Nanobody substitutions at the surface of a HicB family antitoxin

The target, a bacterial type II toxin-antitoxin system HicB family antitoxin: MGDQERYDISEVSLKPSLLTVIIFPDSGRYVAKCPELDLATEMDTPHEAVEAIVQMLKEYAEDYHSREEMFARSPNRAHHKPYIDVLLECKTDWDIQELLEIKYGHLHLQPVSTGVA

The starting nanobody, a 125-residue VHH: QVQLVESGGGSVQAGGSLRLSCAASGQTSGIHIMGWFRQAPGKEREGVAALFVDTGIEYYADSVKGRFTVSLDNAKNTVYLQMNSLKPEDTALYYCAASVRTPISGGYVKRTHYWGQGTQVTVSA

Co-folded model of the target and the binder:
């Protein structure tokens, strides 16, 4: 039973992941940013930020699909469509998570005392 | 060529705890995500928890948040599911899963899913 449910179907991918999620600290919270789709959210922990951006990805893909002519004409969003098409094929949160390459952003520290200068 | 072996299932009364383990062996260097699914009789298989191996980021289904914890022992390539405050609704066959990325020629990446055979968790009222 378990052997027969292993899908060794070669799903050849042109890249390791379709979407990047960069997580970095900001003022005591954590930002998750997906640069390919220009999405960002902020939560109290890295785990919550990833959960939130997964939900944003789902919502954006559905919105894009429902108003596709508007988005396709947008100079800032027309190029998102290939990502949207892949997201719409996802059935579960796991399917979406497999598309993500999650990275911690490089922390560019500014001393707190110099932040006002 | 990843083998997943689950253990730790069993029977427990509501409110109890169990810890599941899943050891990965074979070509494990390409594992991207490890996690847990479950399937109750007559229901679709559902994701329970996932962990991104490189970052340690955890993800949970809403129905288990605050009660279940996923963790990874990188040295043993073993993922755990600590299940607390168990409810009869948690009764299911629990499967370990891994998503593996394998580089192939031309810069392409093959993605392969592996499943364990499952371990039964039964929670009585």

The site centred on a target helix carrying W94, Q97 and E98 and the strand from L100 to Y104, flanked by the helix bearing H47 and E51 and a loop around S13. The binder's CDR1 sat on the first helix, CDR2 spanned the strand and the second helix, and CDR3 reached from E98 to the loop. Numbering is sequential along each chain, not by an antibody scheme. All structures and binding effects were computed, and none was measured. Each design was made from, and compared with, the best so far, called the parent.

The first design combined E58V in CDR2 with R101E in CDR3, and predicted binding went down sharply. Binder E58 had hydrogen-bonded through its backbone to target H47, while R101 had bonded to the backbone of target P16 and L100 and formed a salt bridge with target E101. The variant could not be placed reliably. Charge reversal beside a target glutamate was a likely liability, although the substitutions were not separated.

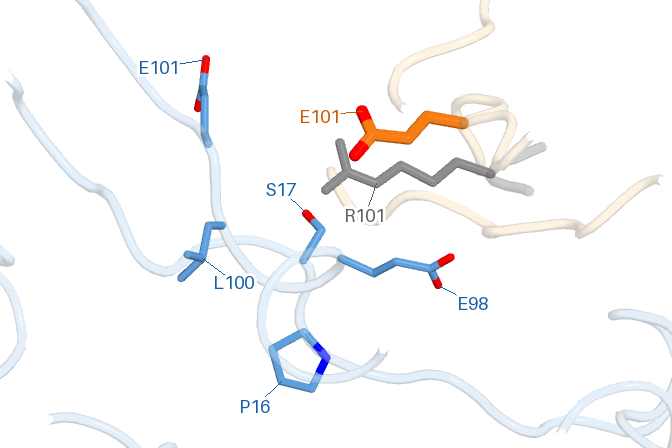
R101E near target P16, L100 and E101, with the old side chain gray, the new one orange and target residues blue. Throughout, dashed lines are the polar contacts of just the one model drawn; the discussion ignores those that don't recur across predictions.

The next design carried F52L in CDR2, and its predicted effect on binding was strongly negative. The phenylalanine had rested against target Q97 and I102; with leucine, no dependable complex emerged. Leucine is also hydrophobic, so the size or flat face of the ring probably mattered.

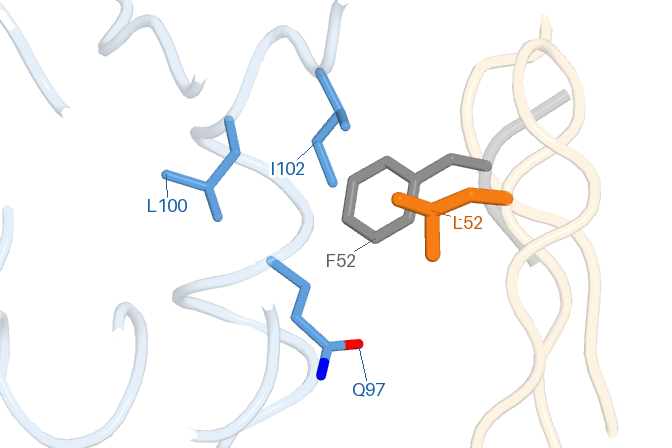
F52L beside target Q97, L100 and I102.

With T55F in CDR2, the binder was predicted to bind worse. The ring kept threonine's contacts with target I102 and Y104 and added K103 and V112, and binder H32 and F52 gained packing too. However, binder Y108 lost target L14, and binder V109 lost its backbone hydrogen bond to target S13. The extra bulk may have been accommodated at CDR3's expense.

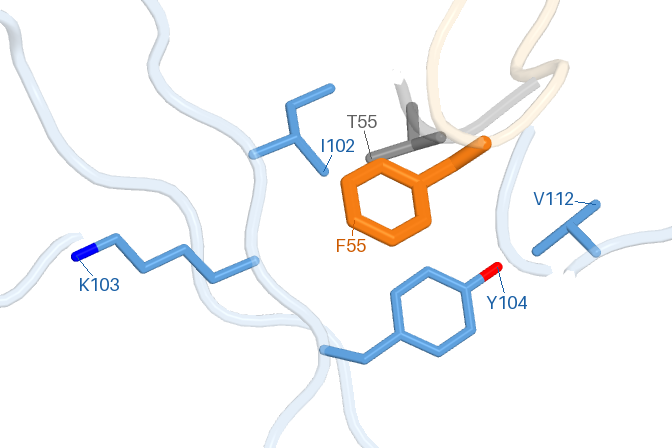
T55F among target I102, K103, Y104 and V112.

For R101Y, modelled binding fell steeply. No reliable pose remained to replace arginine's backbone hydrogen bonds and salt bridge. Since this substitution stood alone and introduced no negative charge, losing arginine's long, positive, hydrogen-donating side chain appeared damaging in itself.

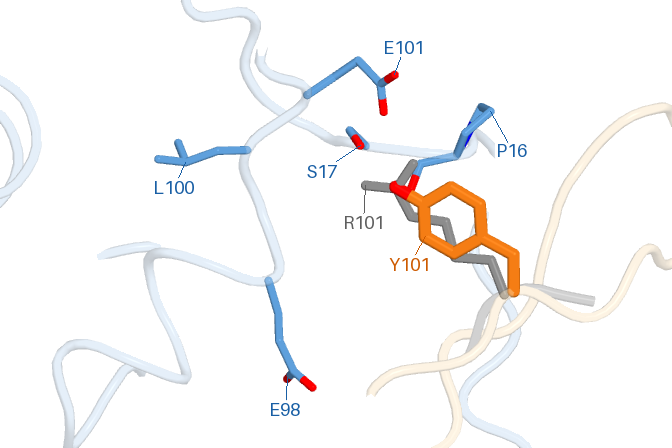
R101Y laid onto the parent's pose, near target P16, L100 and E101.

Together, F52K and T55R had a large negative effect on predicted binding. Both original residues had lain against target I102, and the variant found no convincing placement. Two long cations presumably suited this largely nonpolar patch, next to target K103, poorly, but their separate costs were unknown.

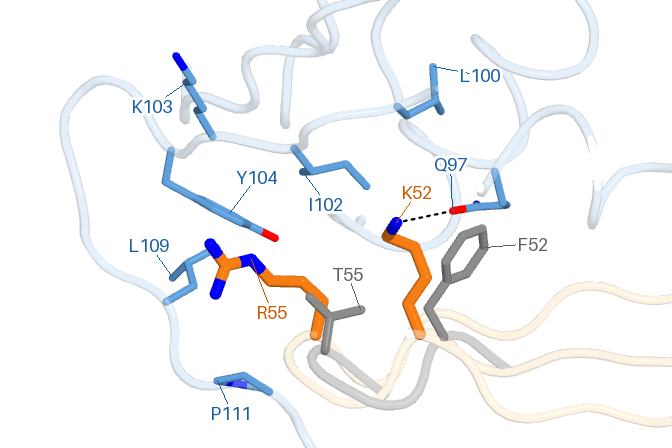
F52K and T55R near target Q97, I102, K103 and Y104.

With I33L in CDR1, the nanobody was expected to bind better. Leucine lay against target W94, Q97 and E98, just as isoleucine had. Binder F52 gained target L100 and binder W115 gained target I9, while the hydrogen bonds from binder H32 to target L100 and binder V109 to target S13 disappeared. Moving the branch point farther from the backbone may have improved the fit, though the contacts alone did not explain the gain. This design became the parent.

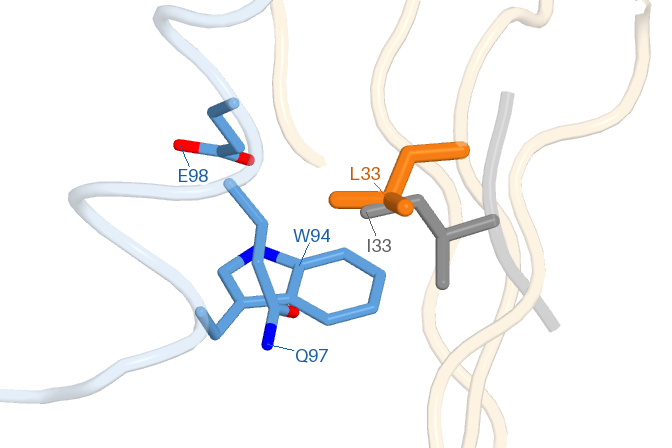
I33L against target W94, Q97 and E98.

On introducing S99Y in CDR3, predicted binding dropped sharply. Serine had sat close against target E98 and hydrogen-bonded to it, whereas the tyrosine variant gave no trustworthy pose. Both carry a hydroxyl, so the likely problem was fitting a ring into a serine-sized space.

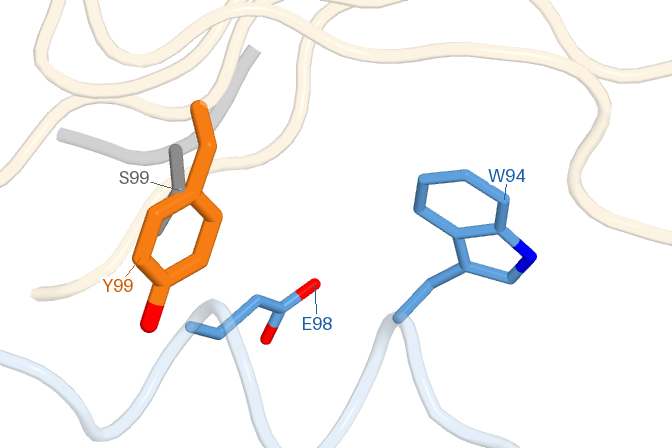
S99Y beside target W94 and E98.

F52L was then tried in the L33 parent, and its computed effect was strongly negative. Phenylalanine had by now covered target Q97, L100 and I102, and leucine again left the complex without a reliable arrangement. The same result in two backgrounds strengthened the case for a ring here.

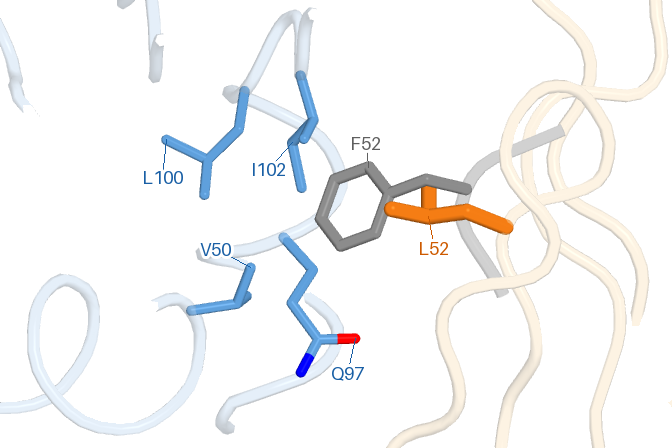
F52L near target V50, Q97, L100 and I102.

With T55I, the binder was predicted to bind about as well as the parent. Isoleucine retained target I102 and Y104 and added K103. The pose shifted, moving binder D62 away from the like-charged target E51 but separating binder W115 from target I9. A β-branched replacement thus seemed tolerable even without the hydroxyl. The parent was kept.

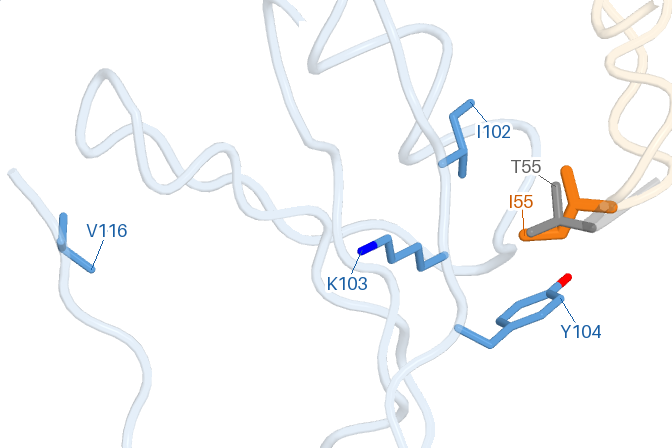
T55I beside target I102, K103 and Y104.

For T112W in CDR3, modelled binding went down a long way. Threonine had rested on target S10, and with tryptophan the binder could not be positioned with confidence. The indole may have crowded the interface or disturbed CDR3 itself.

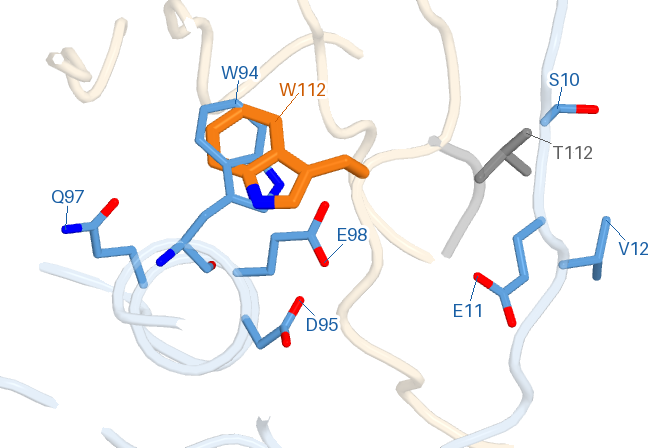
T112W laid onto the parent's pose, near target S10, V12, W94 and E98.

The predicted effect of V109I in CDR3 was neutral. Valine had only grazed target S13, L14, K15 and L18, and isoleucine was similarly loose against that loop. Although binder Y59 gained a hydrogen bond to target Q55, the extra carbon apparently found little to bury itself against, and valine stayed.

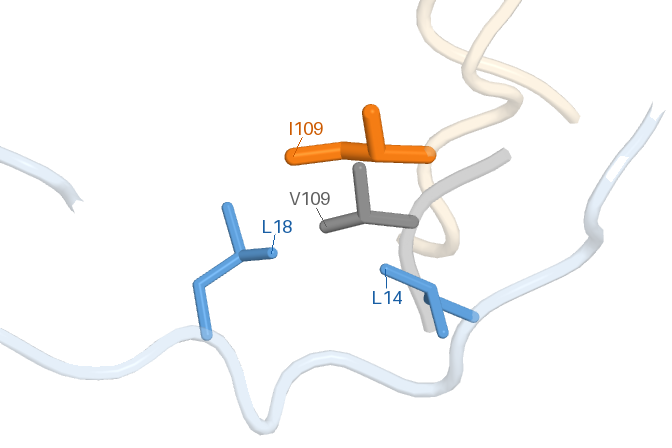
V109I near target L14 and L18.

With K110Q in CDR3, the nanobody was expected to bind much as before. Lysine had leaned on target V12, while glutamine merely brushed target E11. Binder I57 gained target Y104, and binder W115 lost target I9. The lysine's charge seemed dispensable, but the substitution was not carried forward.

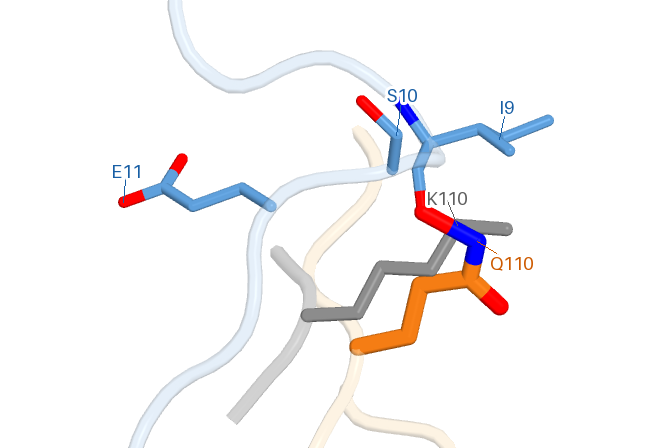
K110Q near target I9, S10 and E11, with the parent laid onto the new pose.

When M34Y in CDR1 was paired with E58L, predicted binding went up. Position 34 made only glancing contact with target W94 as either residue. E58 had been scarcely touching target H47 in this parent, whereas L58 packed against it and hydrogen-bonded to it through the backbone; binder I57 also gained target I102. Leucine may have seated CDR2 better by offering the histidine a nonpolar surface, but neither substitution was tested alone. Both entered the new parent.

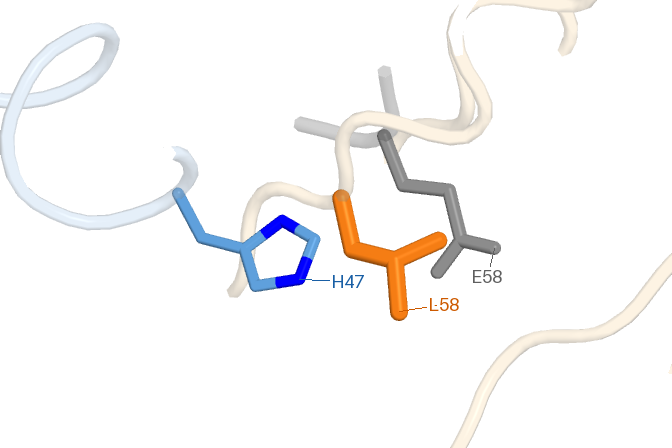
E58L beside target H47.

G56A in CDR2 had a neutral effect on computed binding. Glycine and alanine both lay at the fringe of target H47, and binder R101 gained packing against target E101. The methyl group seemed to fit without contributing, so glycine was retained.

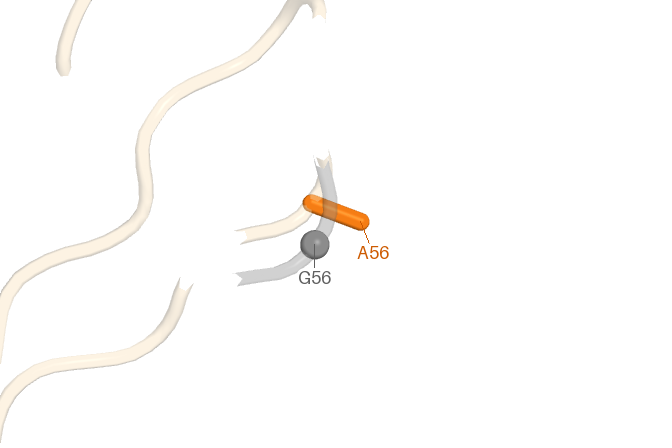
G56A, with no target residue close enough to be drawn.

With V109I placed in this newer parent, the binder was predicted to bind about the same. Valine had just skimmed target S17, while isoleucine formed a backbone-to-backbone hydrogen bond with target S13. That bond needs no particular side chain and had come and gone before, so it was probably peripheral. The parent was unchanged.

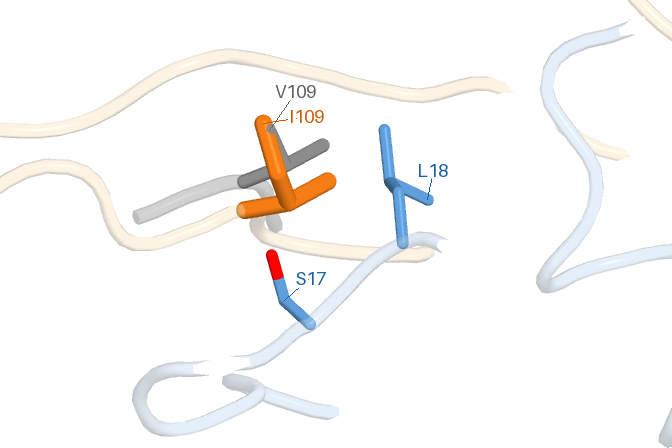
V109I near target S17 and L18, with the parent laid onto the new pose.

For F52Y, modelled binding stayed put. Tyrosine kept the packing on target Q97 and I102 and added a hydrogen bond to the Q97 backbone, but lost target L100; binder H113 also stopped packing against target E98. Set beside F52L, this suggested that the aromatic ring was the important feature and the hydroxyl roughly an even trade. Phenylalanine stayed.

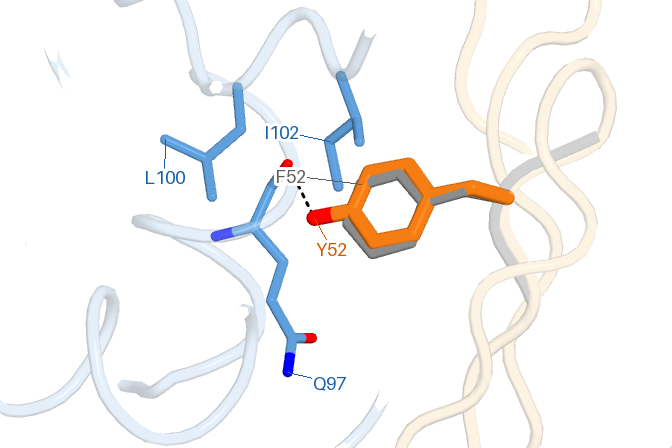
F52Y beside target Q97, L100 and I102, with the parent laid onto the new pose.

The predicted effect of H113T in CDR3 was positive. Histidine had both packed against and hydrogen-bonded to target E98. Threonine preserved a hydrogen bond to E98 and packed on target W94 instead, although binder I57 lost target I102. A compact side chain with both a hydroxyl and a methyl plausibly suited a carboxylate lying beside an indole. This design became the parent.

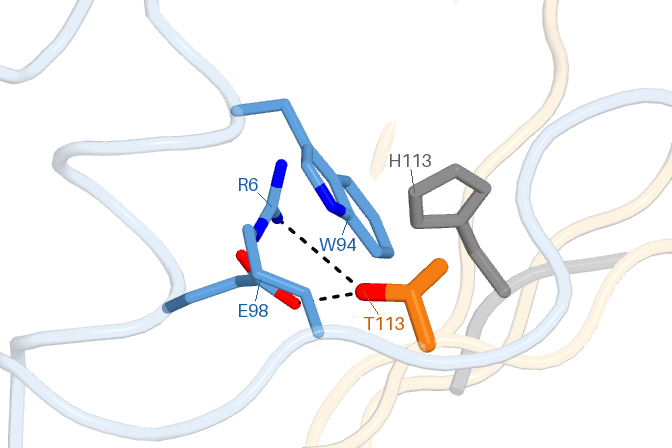
H113T near target R6, W94 and E98.

With L33I and Y59F together, the nanobody was expected to bind worse. Position 33 kept the same target neighbours. In CDR2, Y59 had packed on target E51 and hydrogen-bonded to target D93; phenylalanine lost that bond and spread over target V50, E51, V54 and Q97 as the pose shifted. Binder T113 gained a hydrogen bond to target W94, while binder H32 lost target E98. The missing hydroxyl may have mattered, but L33I also reversed an earlier gain, so Y59F could not be blamed alone. Neither was kept.

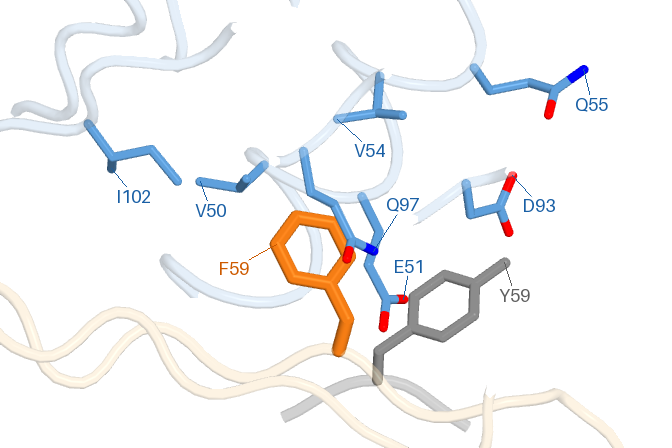
Y59F among target V50, E51, V54, D93 and Q97.

The best design overall carried I33L, M34Y, E58L and H113T. It had a confidently modelled interface and was predicted to bind far better than the starting nanobody.

Its sequence: QVQLVESGGGSVQAGGSLRLSCAASGQTSGIHLYGWFRQAPGKEREGVAALFVDTGILYYADSVKGRFTVSLDNAKNTVYLQMNSLKPEDTALYYCAASVRTPISGGYVKRTTYWGQGTQVTVSA

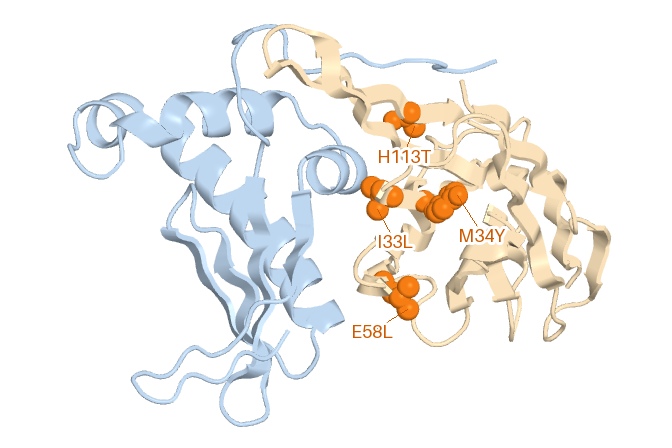
The whole final complex, with the target pale blue, the binder pale orange and side chains that differ from the start shown as orange spheres.

Taken together, the predictions favored a close fit around target W94, Q97 and E98: leucine at binder position 33, and small hydroxyl-bearing residues, S99 and T113, that packed on W94 while hydrogen-bonding to E98. Along the target strand they favored an aromatic ring at binder 52, a β-branched residue at 55, and arginine at 101, which in the best design bonded to the backbone of target E98 and L100. Binder L58 against target H47, alongside Y34, and binder Y59 bonded to target D93 were also favored, though only on evidence from paired substitutions. Modest changes at binder 56, 109 and 110 made little predicted difference. The predictions argued against large aromatics at binder 55, 99 or 112, removing the ring at 52, placing cations at both 52 and 55, and giving up R101.